# An antibody Fv against an amoebozoan FERM domain-containing protein

The starting design was an antibody Fv that sat with both chains against the strands, loops and helix of its target, a FERM domain-containing protein from Amoebozoa.

Target sequence: MAALVLRIKFPPTYPLIYKTLRIDANLTVHEAVLFIAETLNIPNDAGIGLYLPDEKRWLDDNSLLNTYESLQDVEHIEYKSRTGGGSAPSTRNTSDSSSCCIIL

Starting design: VH: QVQLQQSGPEVVKPGASVKMSCKASGYTFTNKVMHWVRQKPGQGLDWIGYIAPSLGSTDYDEKFKGKATLTSDTSTSTAYMELSSLRSEDTAVYYCARAPGNIGIQGYFEYWGQGTLVTVSS VL: DIVMTQSPDSLAVSLGERVTMNCKSSQSLSLEGEKHIDLAWYQQKPGQSPKLLIYWASTRASGVPDRFSGSGSGTDFTLTISSVQAEDVAVYYCQQDLLGPTFGGGTKLEIK

Predicted starting complex, target first:
């Protein structure tokens, strides 16, 4: 079977929360990102990838989707930036002597 | 202007095979997926399967596995469907159709060929 | 596989009448948190290929007259023609694509 049915979760800043799509499993992960973006008319900035939350791992951009057998029965995958939450909670108080907090 | 031009009607005997074509123009053939749909006389529409020319991928509805074979020739922007072991109940019009969007298989069929009538008679 | 059931099988109306026809899916096409419903409507005039009318349940395809509209959610969908014209004689099909395309059996529209 070349087609996968995948439920895709998007970041909170996007105009949608989820979309279920049929995706050819012979696409690379990068090609799947391009397909999702074009189909839904959403951003595909560099750094966007596919994340498998049940396994806490990013799918490799150069791998075919069909190398990931778990995609056939996952609840969803995530379409998001690999640099994720780096613009984290701003904190913060400040100051700084030598022991500064890190904010997430 | 997107156009899908299908090959002409076929009359064949039971047990034979037939190969029909769908020539695409007005877009980059390898950027899109081609779907095939059957319509038996006086009946509705059945999705057969798709081919993604750039990937070499095909997928079929279960009832057409072993019956239909989808191929393409990117040098001529032509998709093909071969139907094997034909029986009288395979008499139908066969359409090629294209969804919007890039190399995806999701969607609704925005463009249709004119159809190829296959008549299977003894 | 999602079975699509259309009703009525056929209807005959006078020019200018409002027409509704129904499409029911064997399972919900509305998924929690998803705004696009993968349901389309097609018109097939006698001797012609199908023509896309509506996609995403309610979005009119380009070039389709304003008298055509789609609505619905869950398992129940409706195509409406607000004022039937002579050129609207056709069979109308609904189609879902959530789990791979399946079509309804069609509704034939005739003019009395």
């Amino acid at each position: 079977m070349a087609a996968l049915v995948l439920r895709i979760k998007f970041p909170p800043t996007y105009p949608l929360i989820y979309k279920t799509l049929r995706i050819d499993a012979n696409l690379t992960v990068h090609e799947a990102v391009l397909f999702i973006a074009e189909t839904l008319n959403i951003p595909n900035d560099a750094g966007i990838g596919l994340y498998l939350p049940d396994e806490k791992r990013w799918l490799d951009d150069n791998s075919l989707l069909n190398t990931y057998e778990s995609l056939q029965d996952v609840e969803h995958i995530e379409y998001k930036s690999r640099t994720g939450g780096g613009s984290a909670p701003s904190t913060r108080n400040t100051s700084d002597s030598s022991s500064c907090c890190i904010i997430l | 202007q997107v156009q899908l031009q299908q090959s002409g009607p076929e009359v064949v005997k039971p047990g034979a095979s037939v190969k029909m074509s769908c020539k695409a123009s007005g877009y980059t053939f390898t950027n899109k997926v081609m779907h095939w749909v059957r319509q038996k006389p006086g009946q509705g529409l059945d999705w057969i399967g798709y081919i993604a020319p750039s990937l070499g991928s095909t997928d079929y509805d279960e009832k057409f596995k072993g019956k239909a074979t989808l191929t393409s020739d990117t040098s001529t922007s032509t998709a093909y469907m071969e139907l094997s072991s034909l029986r009288s109940e395979d008499t139908a019009v066969y359409y090629c159709a294209r969804a919007p969007g890039n190399i995806g298989i999701q969607g609704y069929f925005e463009y249709w060929g004119q159809g190829t009538l296959v008549t299977v008679s003894s | 596989d999602i079975v699509m059931t259309q009703s009525p099988d056929s209807l005959a109306v006078s020019l200018g009448e409002r027409v509704t026809m129904n499409c029911k899916s064997s399972q919900s096409l509305s998924l929690e948190g998803e705004k696009h419903i993968d349901l389309a409507w097609y018109q097939q005039k006698p001797g012609q290929s199908p023509k896309l009318l509506i996609y995403w349940a309610s979005t009119r395809a380009s070039g389709v007259p304003d008298r055509f509209s789609g609505s619905g959610s869950g398992t129940d969908f409706t195509l409406t023609i607000s004022s039937v014209q002579a050129e609207d004689v056709a069979v109308y099909y609904c189609q879902q694509d959530l789990l791979g395309p399946t079509f309804g059996g069609g509704t034939k529209l005739e003019i009395k």

We will number residues sequentially along each chain. Heavy CDR-H2 hydrogen-bonded to target Asp24 and Asn26, while CDR-H3 lay along target Leu21 to Ile23 and reached Leu27 and Glu38. The light chain met the target's positive charges, pairing light Glu34 with Arg7, light Asp38 with Lys19 and light Asp97 with Arg22.

None of these binders was made or tested; structures and binding effects alike were predicted. Each variant came from the best design so far, the parent, and replaced it only if predicted to be better.

## Heavy p.Ser57Arg

Heavy Ser57 hydrogen-bonded to target Asp24 and Asn26. What arginine produced here was much weaker predicted binding. The variant could not be placed reliably. Its charge might have suited Asp24, but the long side chain probably overshot a site that serine reached neatly.

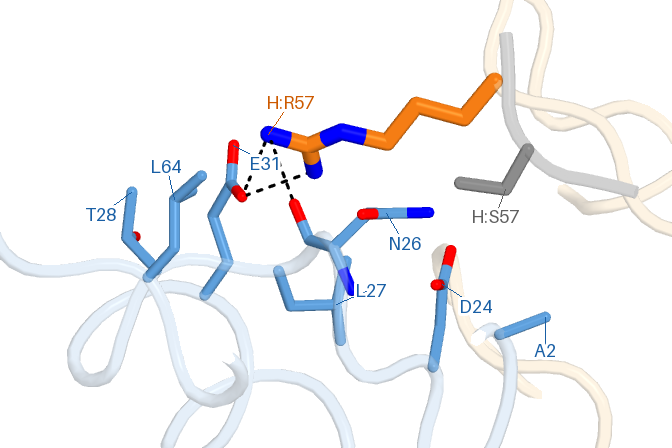
Heavy p.Ser57Arg near target Asp24 and Asn26, with the old side chain gray, the new one orange and target residues blue. Dashes in these pictures mark polar contacts in a single prediction; the text goes by what most predictions agree on, which may be fewer bonds.

## Heavy p.Ser57Tyr and p.Asn102Ile

The same serine became tyrosine, and heavy Asn102, hydrogen-bonded to target Glu38, became isoleucine. Versus the parent, this variant was predicted to bind far worse. No dependable structure emerged, and lost hydrogen bonds at either site could have been responsible.

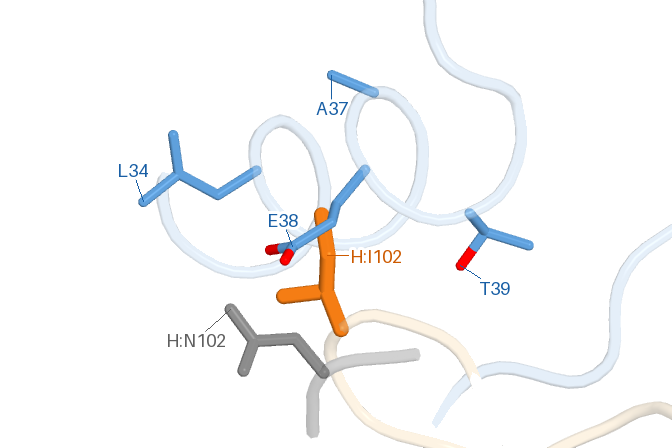
Heavy p.Asn102Ile, laid onto the parent's pose near target Glu38 and Thr39.

## Heavy p.Asp59Phe

Heavy Asp59, in CDR-H2, rested against target Met1. With phenylalanine there, the complex was expected to be less stable. The ring touched target Met1, Ala3, Arg22 and Asp24, but the binder shifted. Heavy Tyr50 and Leu55 left target Asp24 for the helix, apparently costing more than the new contacts repaid.

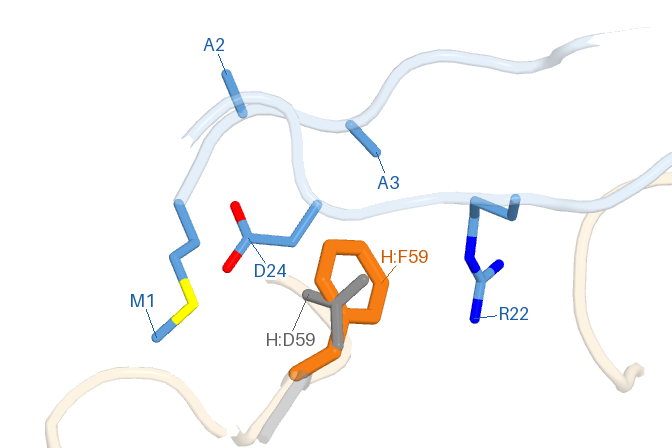
Heavy p.Asp59Phe near target Met1, Ala3 and Arg22, with the parent laid onto the new pose.

## Heavy p.Ile103Leu and light p.Gly33Tyr

Heavy Ile103 leaned on target Leu27, and light Gly33 shared a backbone hydrogen bond with target Tyr18. Leucine and tyrosine, respectively, produced far weaker predicted binding. The arrangement was uncertain, though a ring replacing glycine may have disturbed that backbone pairing.

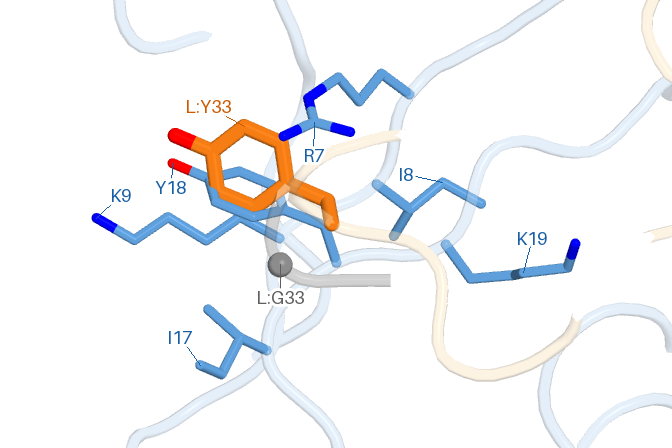
Light p.Gly33Tyr, overlaid on the parent's pose near target Arg7 and Tyr18.

## Heavy p.Asp59Pro

Next, proline replaced heavy Asp59 beside target Met1. Against the parent, its modelled binding was far worse. No credible complex was found; proline, rigid and lacking an amide hydrogen, may have distorted the local backbone.

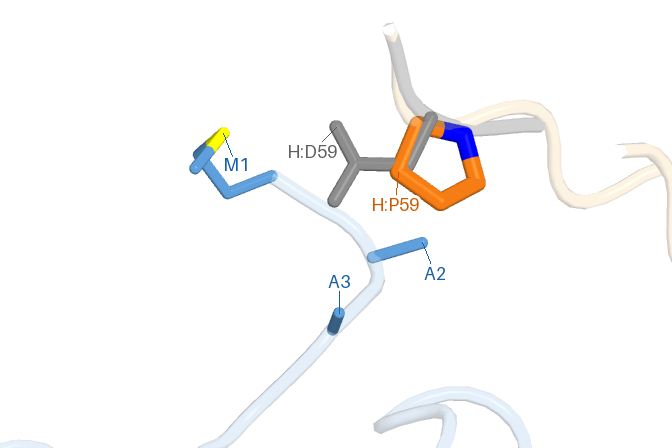
Heavy p.Asp59Pro, overlaid on the parent's pose near target Met1 to Ala3.

## Heavy p.Ile103Glu, light p.Gly33Ser and light p.Glu34Lys

Heavy Ile103, on target Leu27, became glutamate, and light Gly33, by target Tyr18, became serine. Light Glu34, which held target Arg7 and Thr20, became lysine. With all three, the complex was predicted to be much less stable. Its geometry remained unresolved. Lysine facing arginine was an obvious suspect, but was not examined alone.

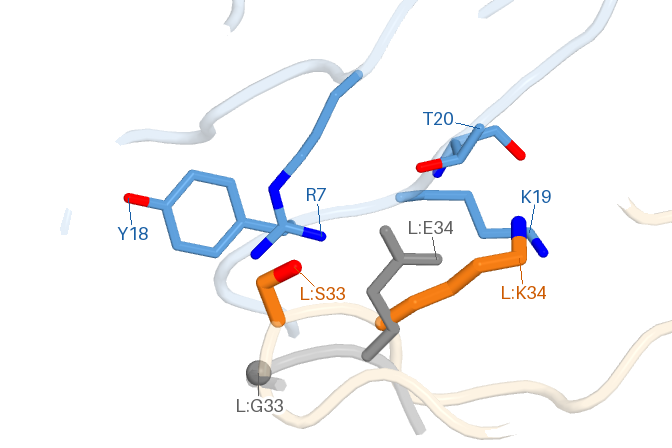
Light p.Glu34Lys and p.Gly33Ser, overlaid on the parent's pose near target Arg7, Tyr18 and Thr20.

## Light p.Leu99Asp

Light Leu99, in CDR-L3, covered target Val5. What aspartate produced was weaker predicted binding. It formed a salt bridge with target Arg22, but the Val5 contact went, as did that between light Leu98 and target Thr20. The added charge pair apparently could not replace the packing.

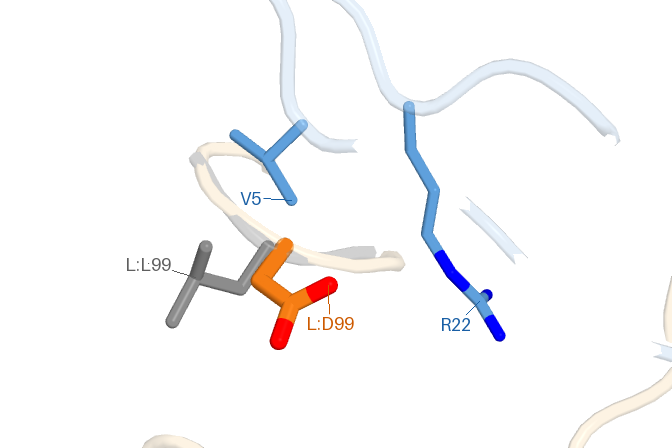
Light p.Leu99Asp near target Val5 and Arg22, with the parent laid onto the new pose.

## Light p.Asp38Ser, p.Asp97Glu and p.Gly100Ala

Light Asp38 and Asp97 paired with target Lys19 and Arg22, and light Gly100 grazed that arginine. Versus the parent, the variant with serine, glutamate and alanine was predicted to bind far worse. Its contacts could not be assigned, but removing one acid and lengthening another may have disrupted both salt bridges.

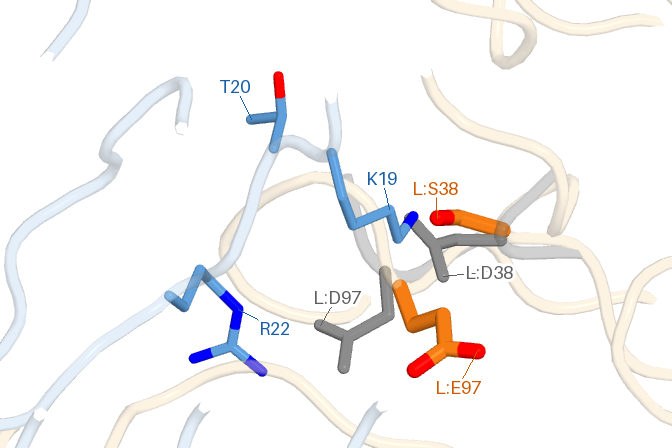
Light p.Asp38Ser and p.Asp97Glu, overlaid on the parent's pose near target Lys19 and Arg22.

## Heavy p.Ala52Leu

Heavy Ala52, in CDR-H2, only brushed target Asp24. Once the binder acquired leucine there, the modelled complex was more stable, and this variant became the parent. Leu52 scarcely reached target Leu27, while heavy Leu55 lost contact with target Asp24 and light Lys35 lost its bond to target Pro15. These contacts did not explain the gain.

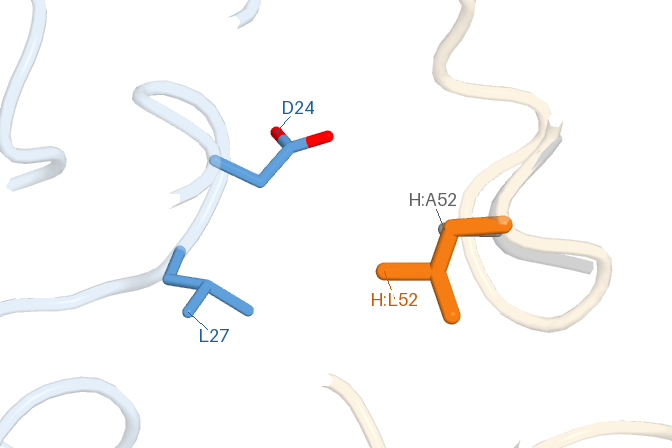
Heavy p.Ala52Leu beside target Asp24 and Leu27.

## Heavy p.Asn102Pro and p.Ile103Leu

Heavy Asn102 and Ile103 met target Glu38 and Leu27, respectively. Proline and leucine in their places produced much weaker predicted binding. No trustworthy placement resulted. Proline lacked asparagine's hydrogen-bonding group and may also have bent CDR-H3.

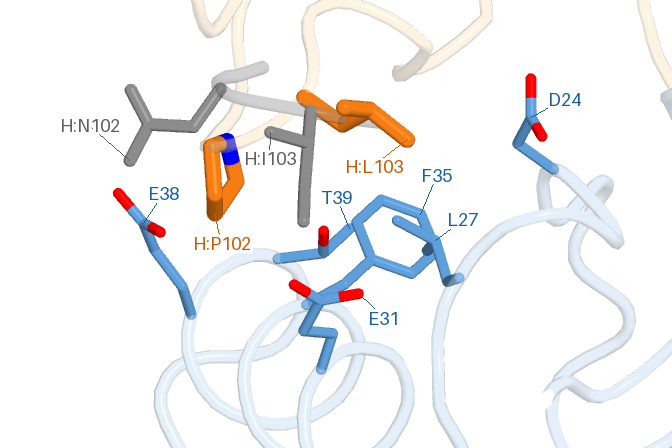
Heavy p.Asn102Pro and p.Ile103Leu, overlaid on the parent's pose near target Leu27 and Glu38.

## Heavy p.Asp59Tyr and light p.Asp38Ser

In this parent, heavy Asp59 touched target Met1 and hydrogen-bonded to the backbone of target Ala3; light Asp38 still paired with target Lys19. With tyrosine and serine, the variant was predicted to bind far worse than its parent. Tyr59 lay against target Ala3 and Arg22, and Ser38 hardly reached Lys19. The binder slid, and heavy Tyr50 and Ser57 lost their bonds to target Asp24, probably compounding the missing salt bridge.

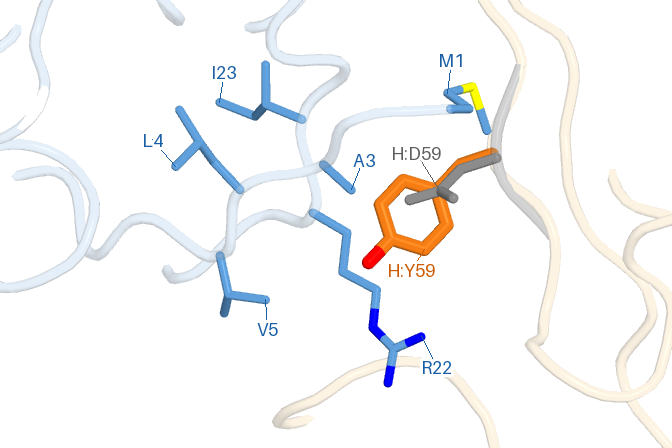
Heavy p.Asp59Tyr near target Ala3 and Arg22, with the parent laid onto the new pose.

## Heavy p.Ser57Gln

Could another polar residue stand in for heavy Ser57 at target Asp24 and Asn26? With glutamine, the complex was expected to be less stable. The binder moved, and Gln57 merely skimmed target Met1, Asp24 and Leu27. As with arginine, length seemed to be the problem.

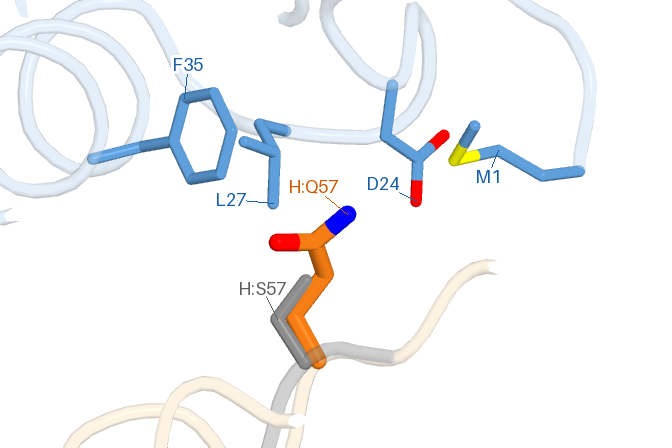
Heavy p.Ser57Gln near target Asp24 and Leu27, with the parent laid onto the new pose.

## Heavy p.Leu52Lys, light p.Lys35Tyr and light p.Asp97Lys

Heavy Leu52 and light Lys35 made glancing contact with target Leu27 and Pro15, respectively, while light Asp97 paired with target Arg22. What lysine, tyrosine and lysine produced was far weaker predicted binding. The structure was too uncertain to read, though reversing the charge opposite Arg22 was a plausible cause.

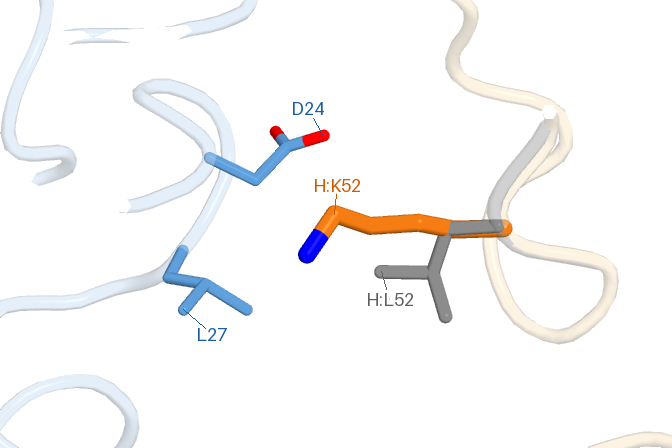
Heavy p.Leu52Lys, overlaid on the parent's pose near target Asp24 and Leu27.

## Heavy p.Asp59Ser

Heavy Asp59, at target Met1 and Ala3, now became a small serine. Versus the parent, computed binding was far worse. Ser59 only grazed target Ala3 and Arg22, and CDR-H2 again drifted from Asp24 toward the target's helix. Since small, aromatic and rigid replacements all fared worse, aspartate itself probably helped position the binder.

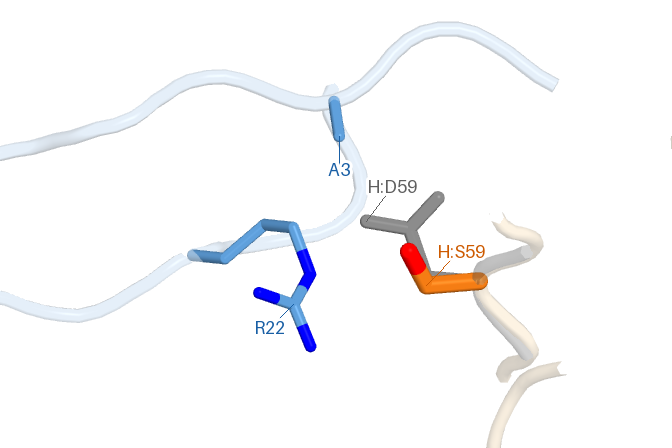
Heavy p.Asp59Ser near target Ala3 and Arg22, with the parent laid onto the new pose.

## Light p.Asp97Lys

Here light Asp97, the partner of target Arg22, alone became lysine. The resulting complex was predicted to be much less stable. No convincing fit appeared, presumably because attraction had turned to repulsion. This substitution could by itself have accounted for the earlier triple variant that contained it.

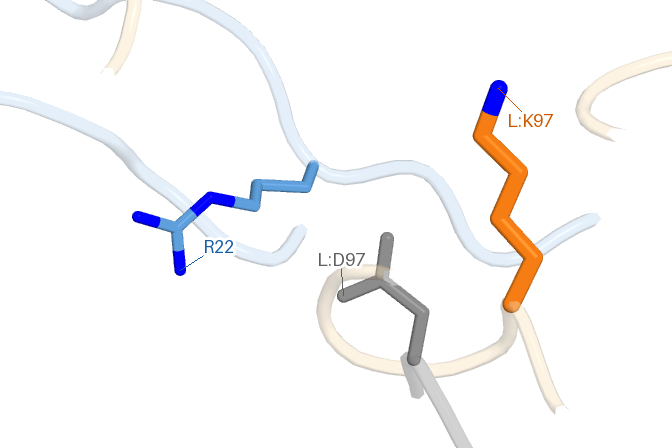
Light p.Asp97Lys beside target Arg22.

## Heavy p.Ser57Thr, heavy p.Asp59Ser and light p.Glu34Phe

Heavy Ser57 held target Asp24 and Asn26, heavy Asp59 met target Met1 and Ala3, and light Glu34 engaged target Arg7 and Tyr18 to Thr20. Threonine, serine and phenylalanine together produced much weaker predicted binding. The placement was unreliable. Heavy p.Asp59Ser had been costly alone, so we learned little about the other two.

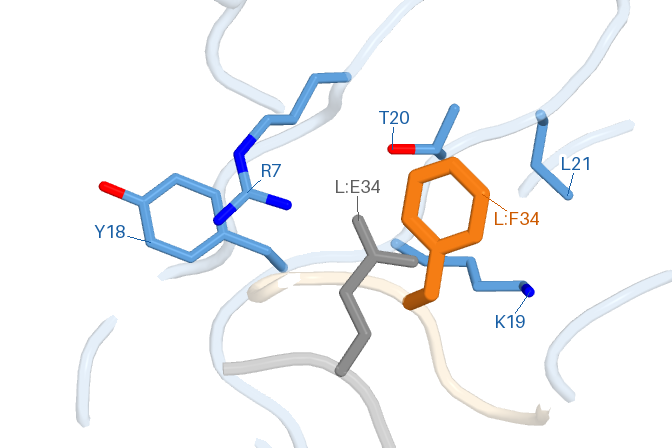
Light p.Glu34Phe, overlaid on the parent's pose near target Arg7, Lys19 and Thr20.

## Heavy p.Gly101Ser, heavy p.Ile103Leu and light p.His36Leu

Heavy Gly101 had no lasting target contact, heavy Ile103 touched target Leu27, and the backbone of light His36 hydrogen-bonded to target Lys19. Versus the parent, the variant with serine and two leucines was predicted to bind better, and all three were carried forward.

Ser101 met Phe35 and hydrogen-bonded to Thr39 on the target's helix. Leu103 spanned target Leu27 and Glu31, Leu36 lay against target Lys19, and light Lys35 regained its bond to target Pro15. A broader hold on the helix may have helped, though no substitution could be credited alone. The result also suggested that the earlier variants with Leu103 had suffered from their other substitutions.

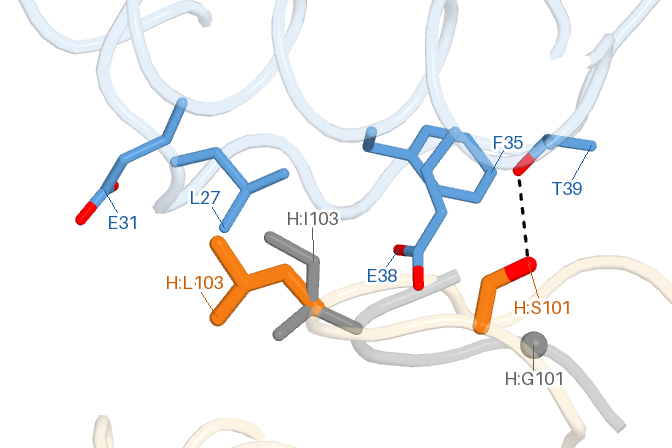
Heavy p.Gly101Ser and p.Ile103Leu beside target Leu27, Glu31, Phe35 and Thr39.

## Heavy p.Lys32Tyr and p.Val33Ala

In CDR-H1, heavy Lys32 just brushed target Glu38, and heavy Val33 made no consistent contact. With tyrosine and alanine, the complex was predicted to be more stable, and both were kept. Neither new residue engaged the target any further. Elsewhere, heavy Leu52 and Leu55 settled onto target Asp24, and Leu55 onto Leu27, while heavy Asn102 lost packing against target Glu38, and heavy Gln106 against target Leu21 and Arg22. The benefit was perhaps indirect, through reseating of neighboring loops.

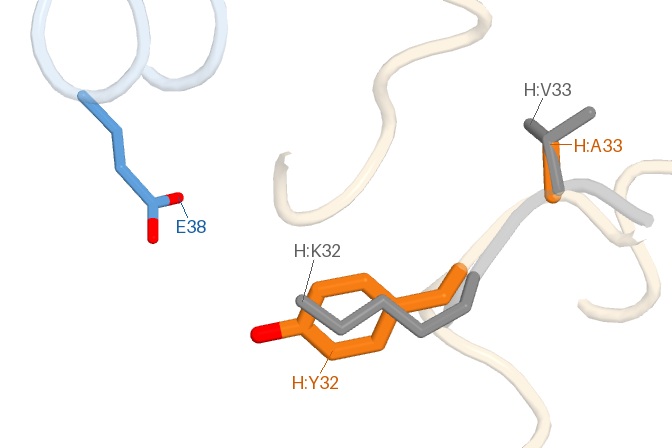
Heavy p.Lys32Tyr and p.Val33Ala with target Glu38.

## What this target wanted from a binder

That last variant was the best overall, predicted to bind far better than the starting design. It carried heavy p.Lys32Tyr, p.Val33Ala, p.Ala52Leu, p.Gly101Ser and p.Ile103Leu, together with light p.His36Leu.

Final design: VH: QVQLQQSGPEVVKPGASVKMSCKASGYTFTNYAMHWVRQKPGQGLDWIGYILPSLGSTDYDEKFKGKATLTSDTSTSTAYMELSSLRSEDTAVYYCARAPSNLGIQGYFEYWGQGTLVTVSS VL: DIVMTQSPDSLAVSLGERVTMNCKSSQSLSLEGEKLIDLAWYQQKPGQSPKLLIYWASTRASGVPDRFSGSGSGTDFTLTISSVQAEDVAVYYCQQDLLGPTFGGGTKLEIK

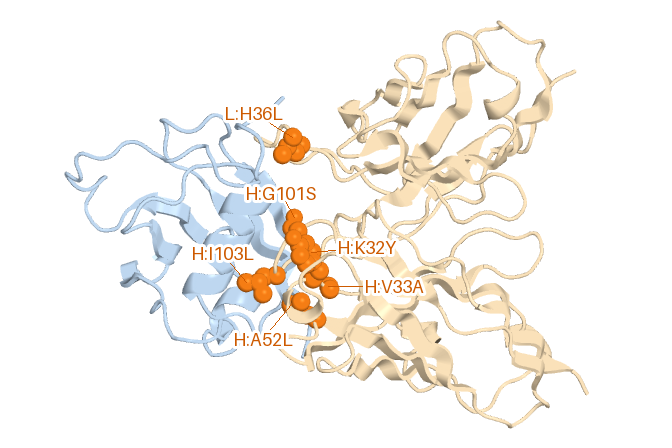
The final complex, with the target pale blue, the binder pale orange and side chains that differ from the start as orange spheres.

On the light chain, the predictions favored acids facing the target's basic strand residues: Glu34 at Arg7 and Lys19, Asp38 at Lys19 and, most directly shown, Asp97 at Arg22. Around them, light Gly33 paired with the target backbone, and leucines at light 31, 36, 98 and 99 covered target Thr20, Lys19 and Val5.

On the heavy chain, they favored hydroxyl groups at target Asp24, from Tyr50 and a short Ser57, with Leu52 and Leu55 packed alongside. Heavy Asp59 was preferred to every replacement tried, although it was not among the final contacts. In CDR-H3, Ile105 lay along the target strand, small polar Ser101 reached the helix, and hydrophobic Leu103 covered target Leu27 and Glu31.

The predictions argued against positive charge opposite the target's arginines, long side chains at heavy 57, proline at the contact positions tried, and trading light Leu99 for an acid. Above all, they favored keeping the salt bridges and the hold on target Asp24: new contacts with the helix accompanied better predicted binding only while that hold survived.